The target was the bacterial large ribosomal subunit protein uL29.

Target sequence: MASKLKLQEIREKTVEELKEQVLNFKKELFSFRMKHNKMNQLEDTSQIRETKRKIAQIKTIIREQELKANKEVKNA

Starting minibinder sequence: NSAARDLRDLAEDAADILDDVEDQYGGDLSEEVQDEFDDLTEFIEALFDRIKRANEKEAIKSLQELQNRMQRFLDLLDAQ

This is the structural model for those sequences.
Amino acid sequence: MASKLKLQEIREKTVEELKEQVLNFKKELFSFRMKHNKMNQLEDTSQIRETKRKIAQIKTIIREQELKANKEVKNA
Amino acid sequence: NSAARDLRDLAEDAADILDDVEDQYGGDLSEEVQDEFDDLTEFIEALFDRIKRANEKEAIKSLQELQNRMQRFLDLLDAQ
């Protein structure tokens, strides 16, 4: 529950806000990898997988919004 | 070896973060933070080349150094 993205809220954000959120999740991913590496890889990696999934979901939405903006050729 | 793969994964994550920082902060980094950003970028670029030939002990040492320097950088960035 706490780790799940609310896609409706994400789609309402600007590209700049989404990029900030991606950066924050990348910082979390780095922290999880540090803990994993220091624990000799005996720790559960579900947090790494979940954070990567969140990043991928937001990047997909960013790409969709950028492609939509490119296809909106107002002068064409 | 697994330490080299862990190093590569962490270096890729670090490089992605630094790219985002440059994109989002632009020229709004203090001199101290900018200096550390530049040093980290050079360190990470060198790591990608060294990973190809690193033995396990070298990879572990580089991994620890990357972790420490990256965490320090993120702490400096947040305090800016």

All structures and effects on binding described here were computed by a model, not measured.

The first variant was A14M/D20Y/V21L, all in the binder's first helix. A14 had grazed target F30, D20 had formed a salt bridge with target K26, and V21 had rested against target L23. Swapping in these mutations was predicted to leave a much weaker binder, so the starting design remained the baseline. No reliable pose emerged. Three larger side chains may have crowded the helix while a charge pair was lost, but their effects could not be separated.

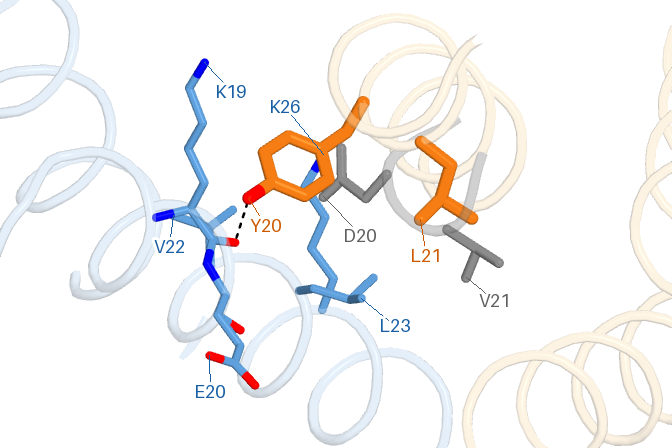
D20Y and V21L near target K19, L23 and K26, with old side chains in gray, new ones in orange and target residues in blue. Only one of the repeated predictions is pictured each time, with dashes for its possible hydrogen bonds; the text follows the consensus of the predictions, so the two can differ.

D20Y/Q24Y/D78N changed three polar contacts. D20 had paired with target K26, Q24 had hydrogen-bonded to the backbone of target K19 and touched K19 and L23, and D78, in helix 3, had paired with target K27. The predicted binding outlook was negative, and the variant was dropped. Y20 lay against target K19, V22, L23 and K26 and took over the backbone bond, while Y24 touched target K19 and E20. N78 hydrogen-bonded to target K27, and binder D16 gained a salt bridge to K26. The wider packing apparently did not repay the loss of the original charge pairs and glutamine.

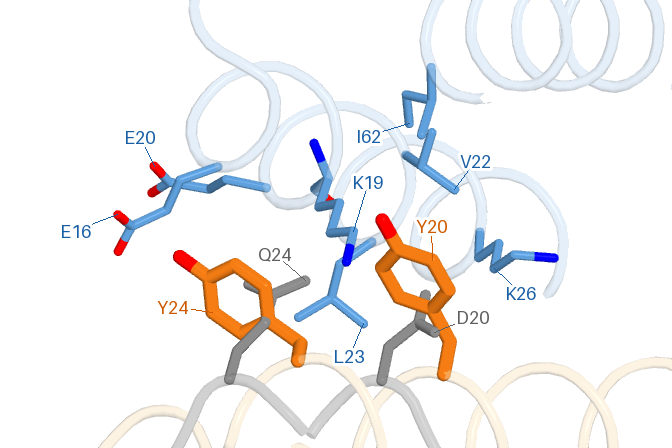
D20Y and Q24Y beside target K19, E20, V22, L23 and K26.

M70I altered a helix 3 methionine that had packed against target F30. In terms of predicted binding, it made the design far inferior to the baseline and was discarded. The model could no longer place the binder with confidence. Isoleucine is also hydrophobic, but it is shorter and branches near the backbone, so methionine's reach and flexibility probably mattered for meeting the aromatic ring.

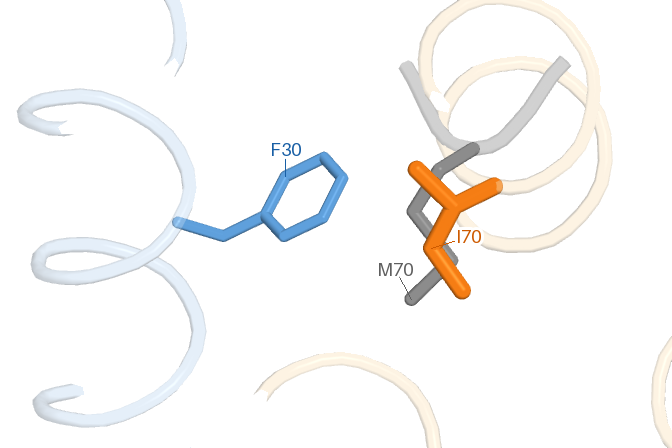
M70I next to target F30.

In I17Y/D20M/D78Q, the original I17 had lain against target K26 and F30, while D20 and D78 had formed salt bridges to target K26 and K27. For this variant, modelled binding deteriorated sharply, and the baseline stood. There was no dependable pose to inspect. Neutralizing two partners of the target's lysines could have been costly, as could forcing a tyrosine into an isoleucine's space.

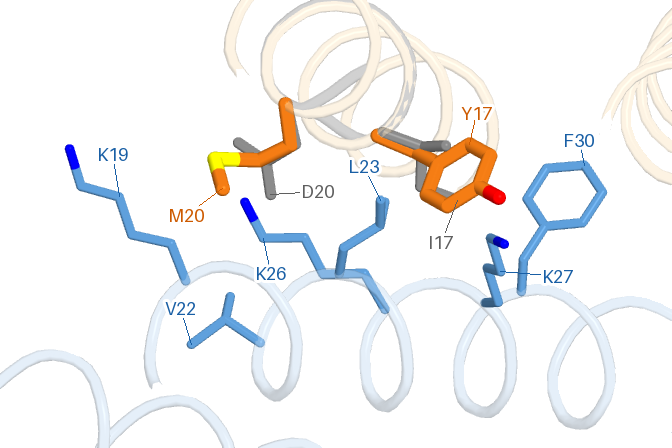
I17Y and D20M, overlaid on the baseline pose, near target L23, K26, K27 and F30.

D16N/I17E/D20H replaced three helix 1 residues that had all touched target K26, with I17 also reaching target F30 and D20 supplying the salt bridge. Introducing them brought a steep decline in predicted binding, and none was kept. The binding pose was again uncertain. The variant removed two acids from around the lysine and put a new one beside the phenylalanine, where a charge was probably unwelcome.

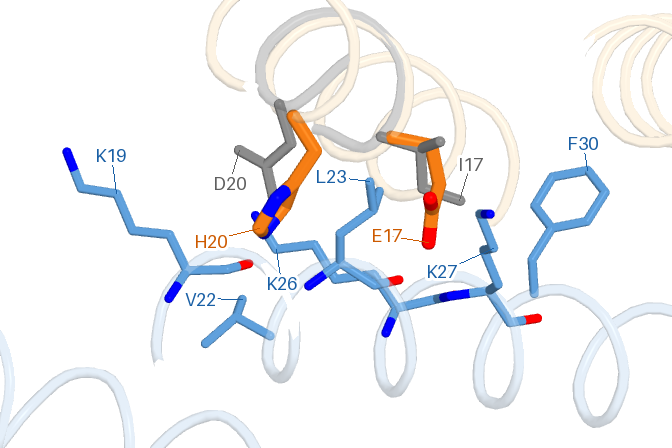
I17E and D20H, overlaid on the baseline pose, near target L23, K26 and F30.

S2N changed a residue at the start of helix 1 that had made no lasting contact with the target. In silico, it left predicted affinity about the same and was not adopted. N2 also stayed clear of the target, so exchanging one small polar group for another presumably had little to affect.

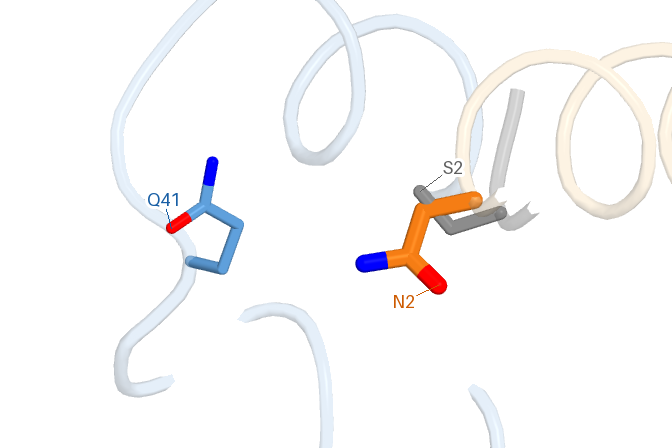
S2N with target Q41.

Q24H replaced the glutamine that had bonded to the backbone of target K19 and packed against K19 and L23. The swap was expected to leave a weaker binder, so Q24 stayed. H24 touched only target E20. Histidine can form hydrogen bonds, but its rigid ring apparently could not reproduce the geometry of the flexible amide.

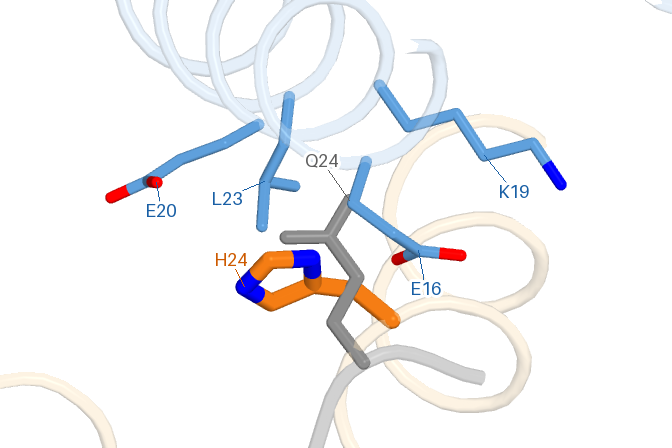
Q24H among target E16, K19, E20 and L23.

L10E/V21L/Q24R spanned helix 1. L10 had packed against target F30 and R33, V21 against target L23, and Q24 had held the bond to the target's K19 backbone. The computed binding outlook was strongly negative, and the variant was rejected. E10 and L21 kept the same neighbors, while R24 shifted to target E20 and the backbone of target E16. Elsewhere, binder D9 lost its salt bridge to target R33, and binder D13 and D20 lost packing against R33 and K26, respectively. E10 formed no salt bridge with the arginine, so it may have brought a charge against F30 without compensation.

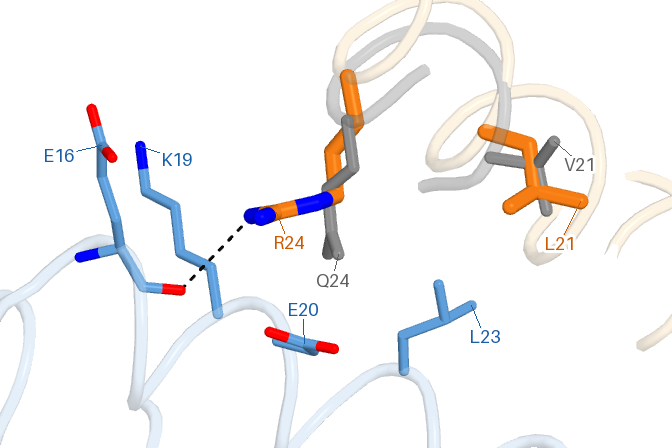
V21L and Q24R near target E16, K19, E20 and L23.

A14G/Q24R/Q67I changed the alanine that had grazed target F30, the glutamine bonded to target K19, and a helix 3 glutamine that had rested on target M34. The combination was predicted to bind less well than the baseline and was set aside. G14 still brushed F30, I67 still met M34, and R24 formed a salt bridge with target E20. As with the earlier replacements of Q24, that position lost its bond to the K19 backbone, a plausible common cost. Glycine may also have loosened the helix.

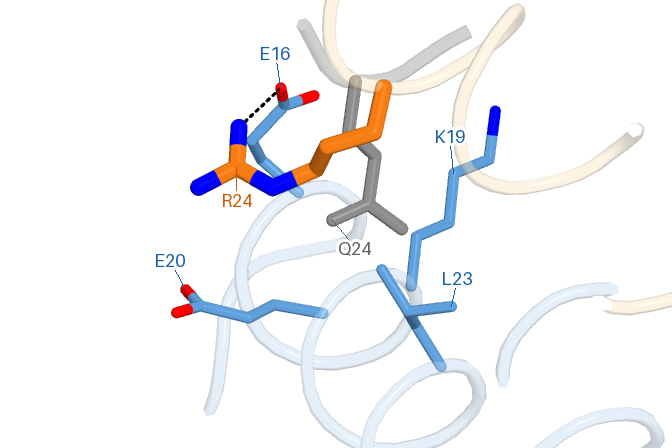
Q24R beside target E16, K19, E20 and L23.

V21M lengthened the helix 1 side chain that had packed against target L23. For this variant, predicted binding deteriorated, and valine was retained. M21 touched L23 too, so the contacts did not explain the loss. Together with the leucine variants, it suggested that a compact side chain fitted this spot best.

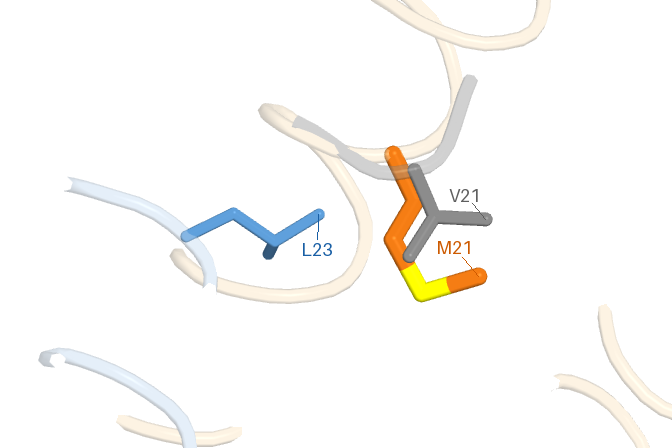
V21M against target L23.

D16Q/I17T/Q67M/Q71M involved both contacting helices. D16 had touched target K26, I17 had touched target K26 and F30, Q67 had packed on target M34, and Q71 had just reached M34. Introducing the four mutations gave a large drop in computed binding, and the baseline was unchanged. No trustworthy pose was found. Threonine offered F30 less hydrophobic surface, and this was another setback involving I17, though no single mutation could be blamed.

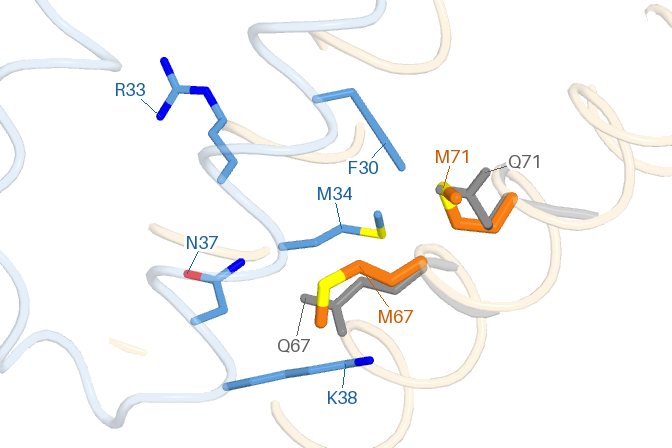
Q67M and Q71M, overlaid on the baseline pose, near target F30, M34 and K38.

L10E/V21R/M70H/L74A replaced four hydrophobic residues. L10 had contacted target F30 and R33, V21 target L23, M70 target F30, and L74 target K27. In silico, the variant greatly lowered predicted affinity and was abandoned. The model settled on no clear arrangement, probably because so much nonpolar packing had been exchanged for charged, polar or very small side chains.

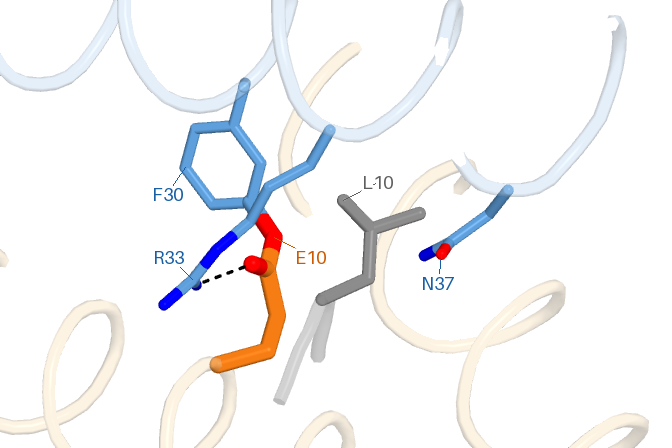
L10E near target F30, R33 and N37.

D13S shortened a helix 1 residue that had packed against target L29 and R33 and formed a salt bridge with R33. Swapping in serine was predicted to give a stronger binder, and this became the baseline. S13 only skimmed target K26, F30 and R33, while binder D16 gained a salt bridge to K26. The aspartate may have been poorly suited to the nearby hydrophobic residues, or its removal may have let the helix settle better. A modelled salt bridge was thus not always worth keeping.

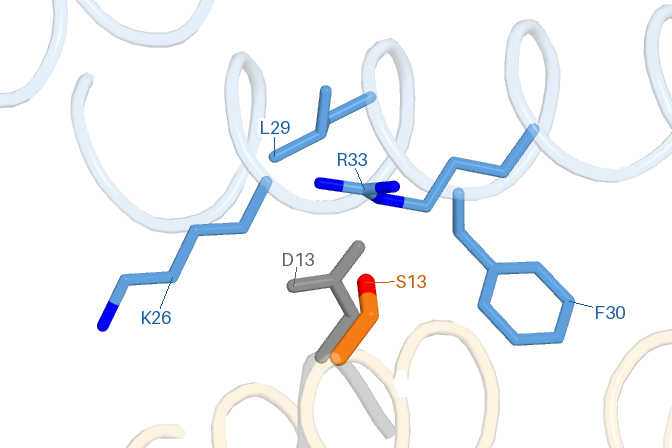
D13S among target K26, L29, F30 and R33.

S30T altered a binder loop residue that had no persistent contact with the target. Its predicted binding outlook was neutral, and the D13S baseline was kept. T30 made no steady contact either, so the added methyl group probably had no bearing on the interface.

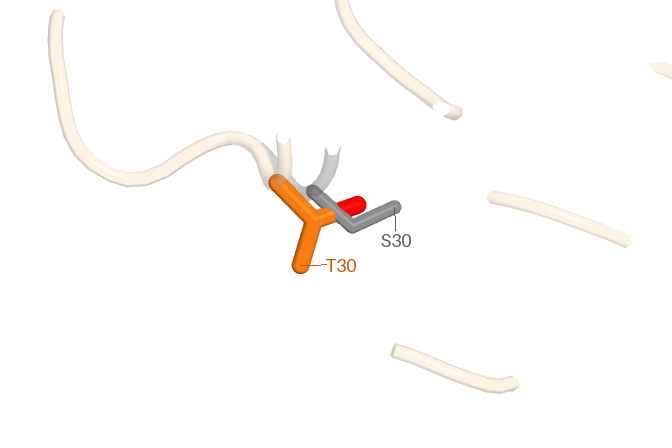
S30T, with no target residue close enough to be drawn.

S2N/D23A/E65K/Q67M combined two mutations in helix 1 with two in helix 3. S2 and E65 had made no stable target contacts, D23 had formed a salt bridge with target K19, and Q67 had packed against target M34. In predicted binding, the variant was superior to the baseline, and all four mutations were carried forward. M67 touched both M34 and target K38, whereas N2, A23 and K65 made no lasting contacts, and binder D6 lost its packing on target N37. Methionine plausibly suited M34 and the lysine's hydrocarbon stem. However, Q67M had also appeared in a much poorer combination and was never tested alone, so the gain belonged to the set.

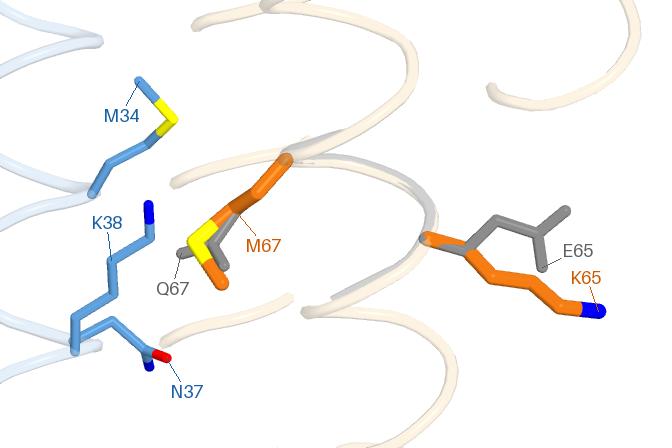
Q67M and E65K near target M34, N37 and K38.

D6S/L7N/L63A centered on target N37. D6 in helix 1 had by then only grazed it, L7 had made no steady target contact, and L63 in helix 3 had packed against it. For this variant, modelled binding improved, and it became the baseline. S6 and N7 both hydrogen-bonded to N37, while A63 no longer held a contact. The target's amide was probably better served by polar partners than by a leucine, although the three mutations were only tested together.

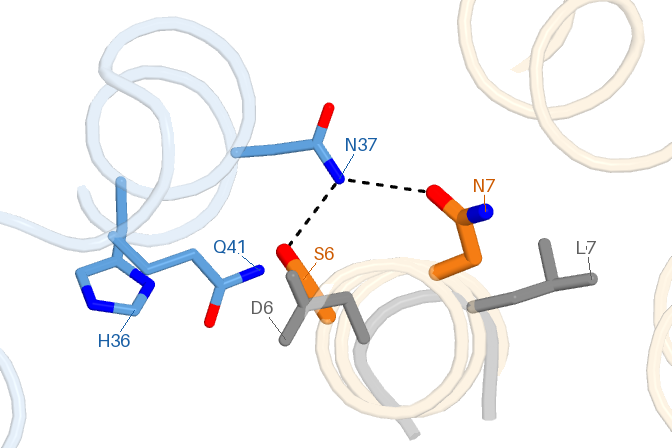
D6S and L7N near target H36, N37 and Q41.

That variant was the best design overall, with a confidently modelled interface and far better predicted binding than the start. It carried S2N/D6S/L7N/D13S/D23A/L63A/E65K/Q67M.

Final sequence: NNAARSNRDLAESAADILDDVEAQYGGDLSEEVQDEFDDLTEFIEALFDRIKRANEKEAIKSAQKLMNRMQRFLDLLDAQ

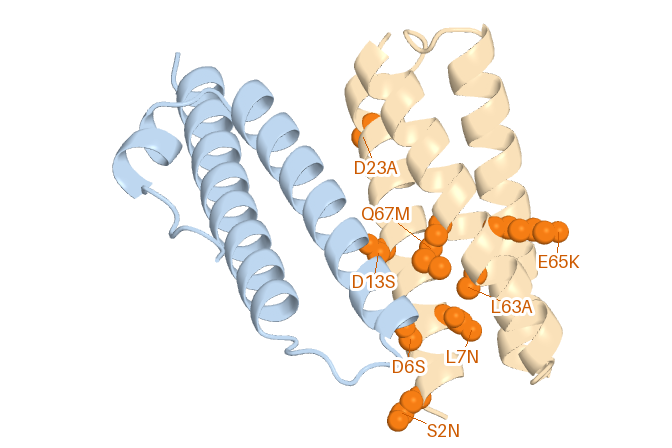
The final complex, with the target in pale blue, the binder in pale orange and side chains that differ from the start as orange spheres.

Overall, the predictions favored a hydrophobic center around target F30, made by binder L10, A14, I17 and M70. Flanking it were a compact V21 against target L23, L74 against target K27, and M67 and Q71 against target M34. Acidic side chains met the target's basic ones in the preferred design: binder D9 paired with R33, D16 and D20 with K26, and D78 with K27. Neutral hydrogen bonds secured the ends, from binder S6 and N7 to target N37 and from binder Q24 to the target's K19 backbone. At binder position 13, a small serine was preferred to aspartate despite the lost salt bridge.

The clearest things to avoid, each predicted to weaken binding on its own, were isoleucine at binder position 70, methionine at 21 and histidine at 24. Combined mutations also argued, less directly, against placing charge at binder positions 10 or 17, otherwise replacing I17, or giving up the acids at 20 and 78.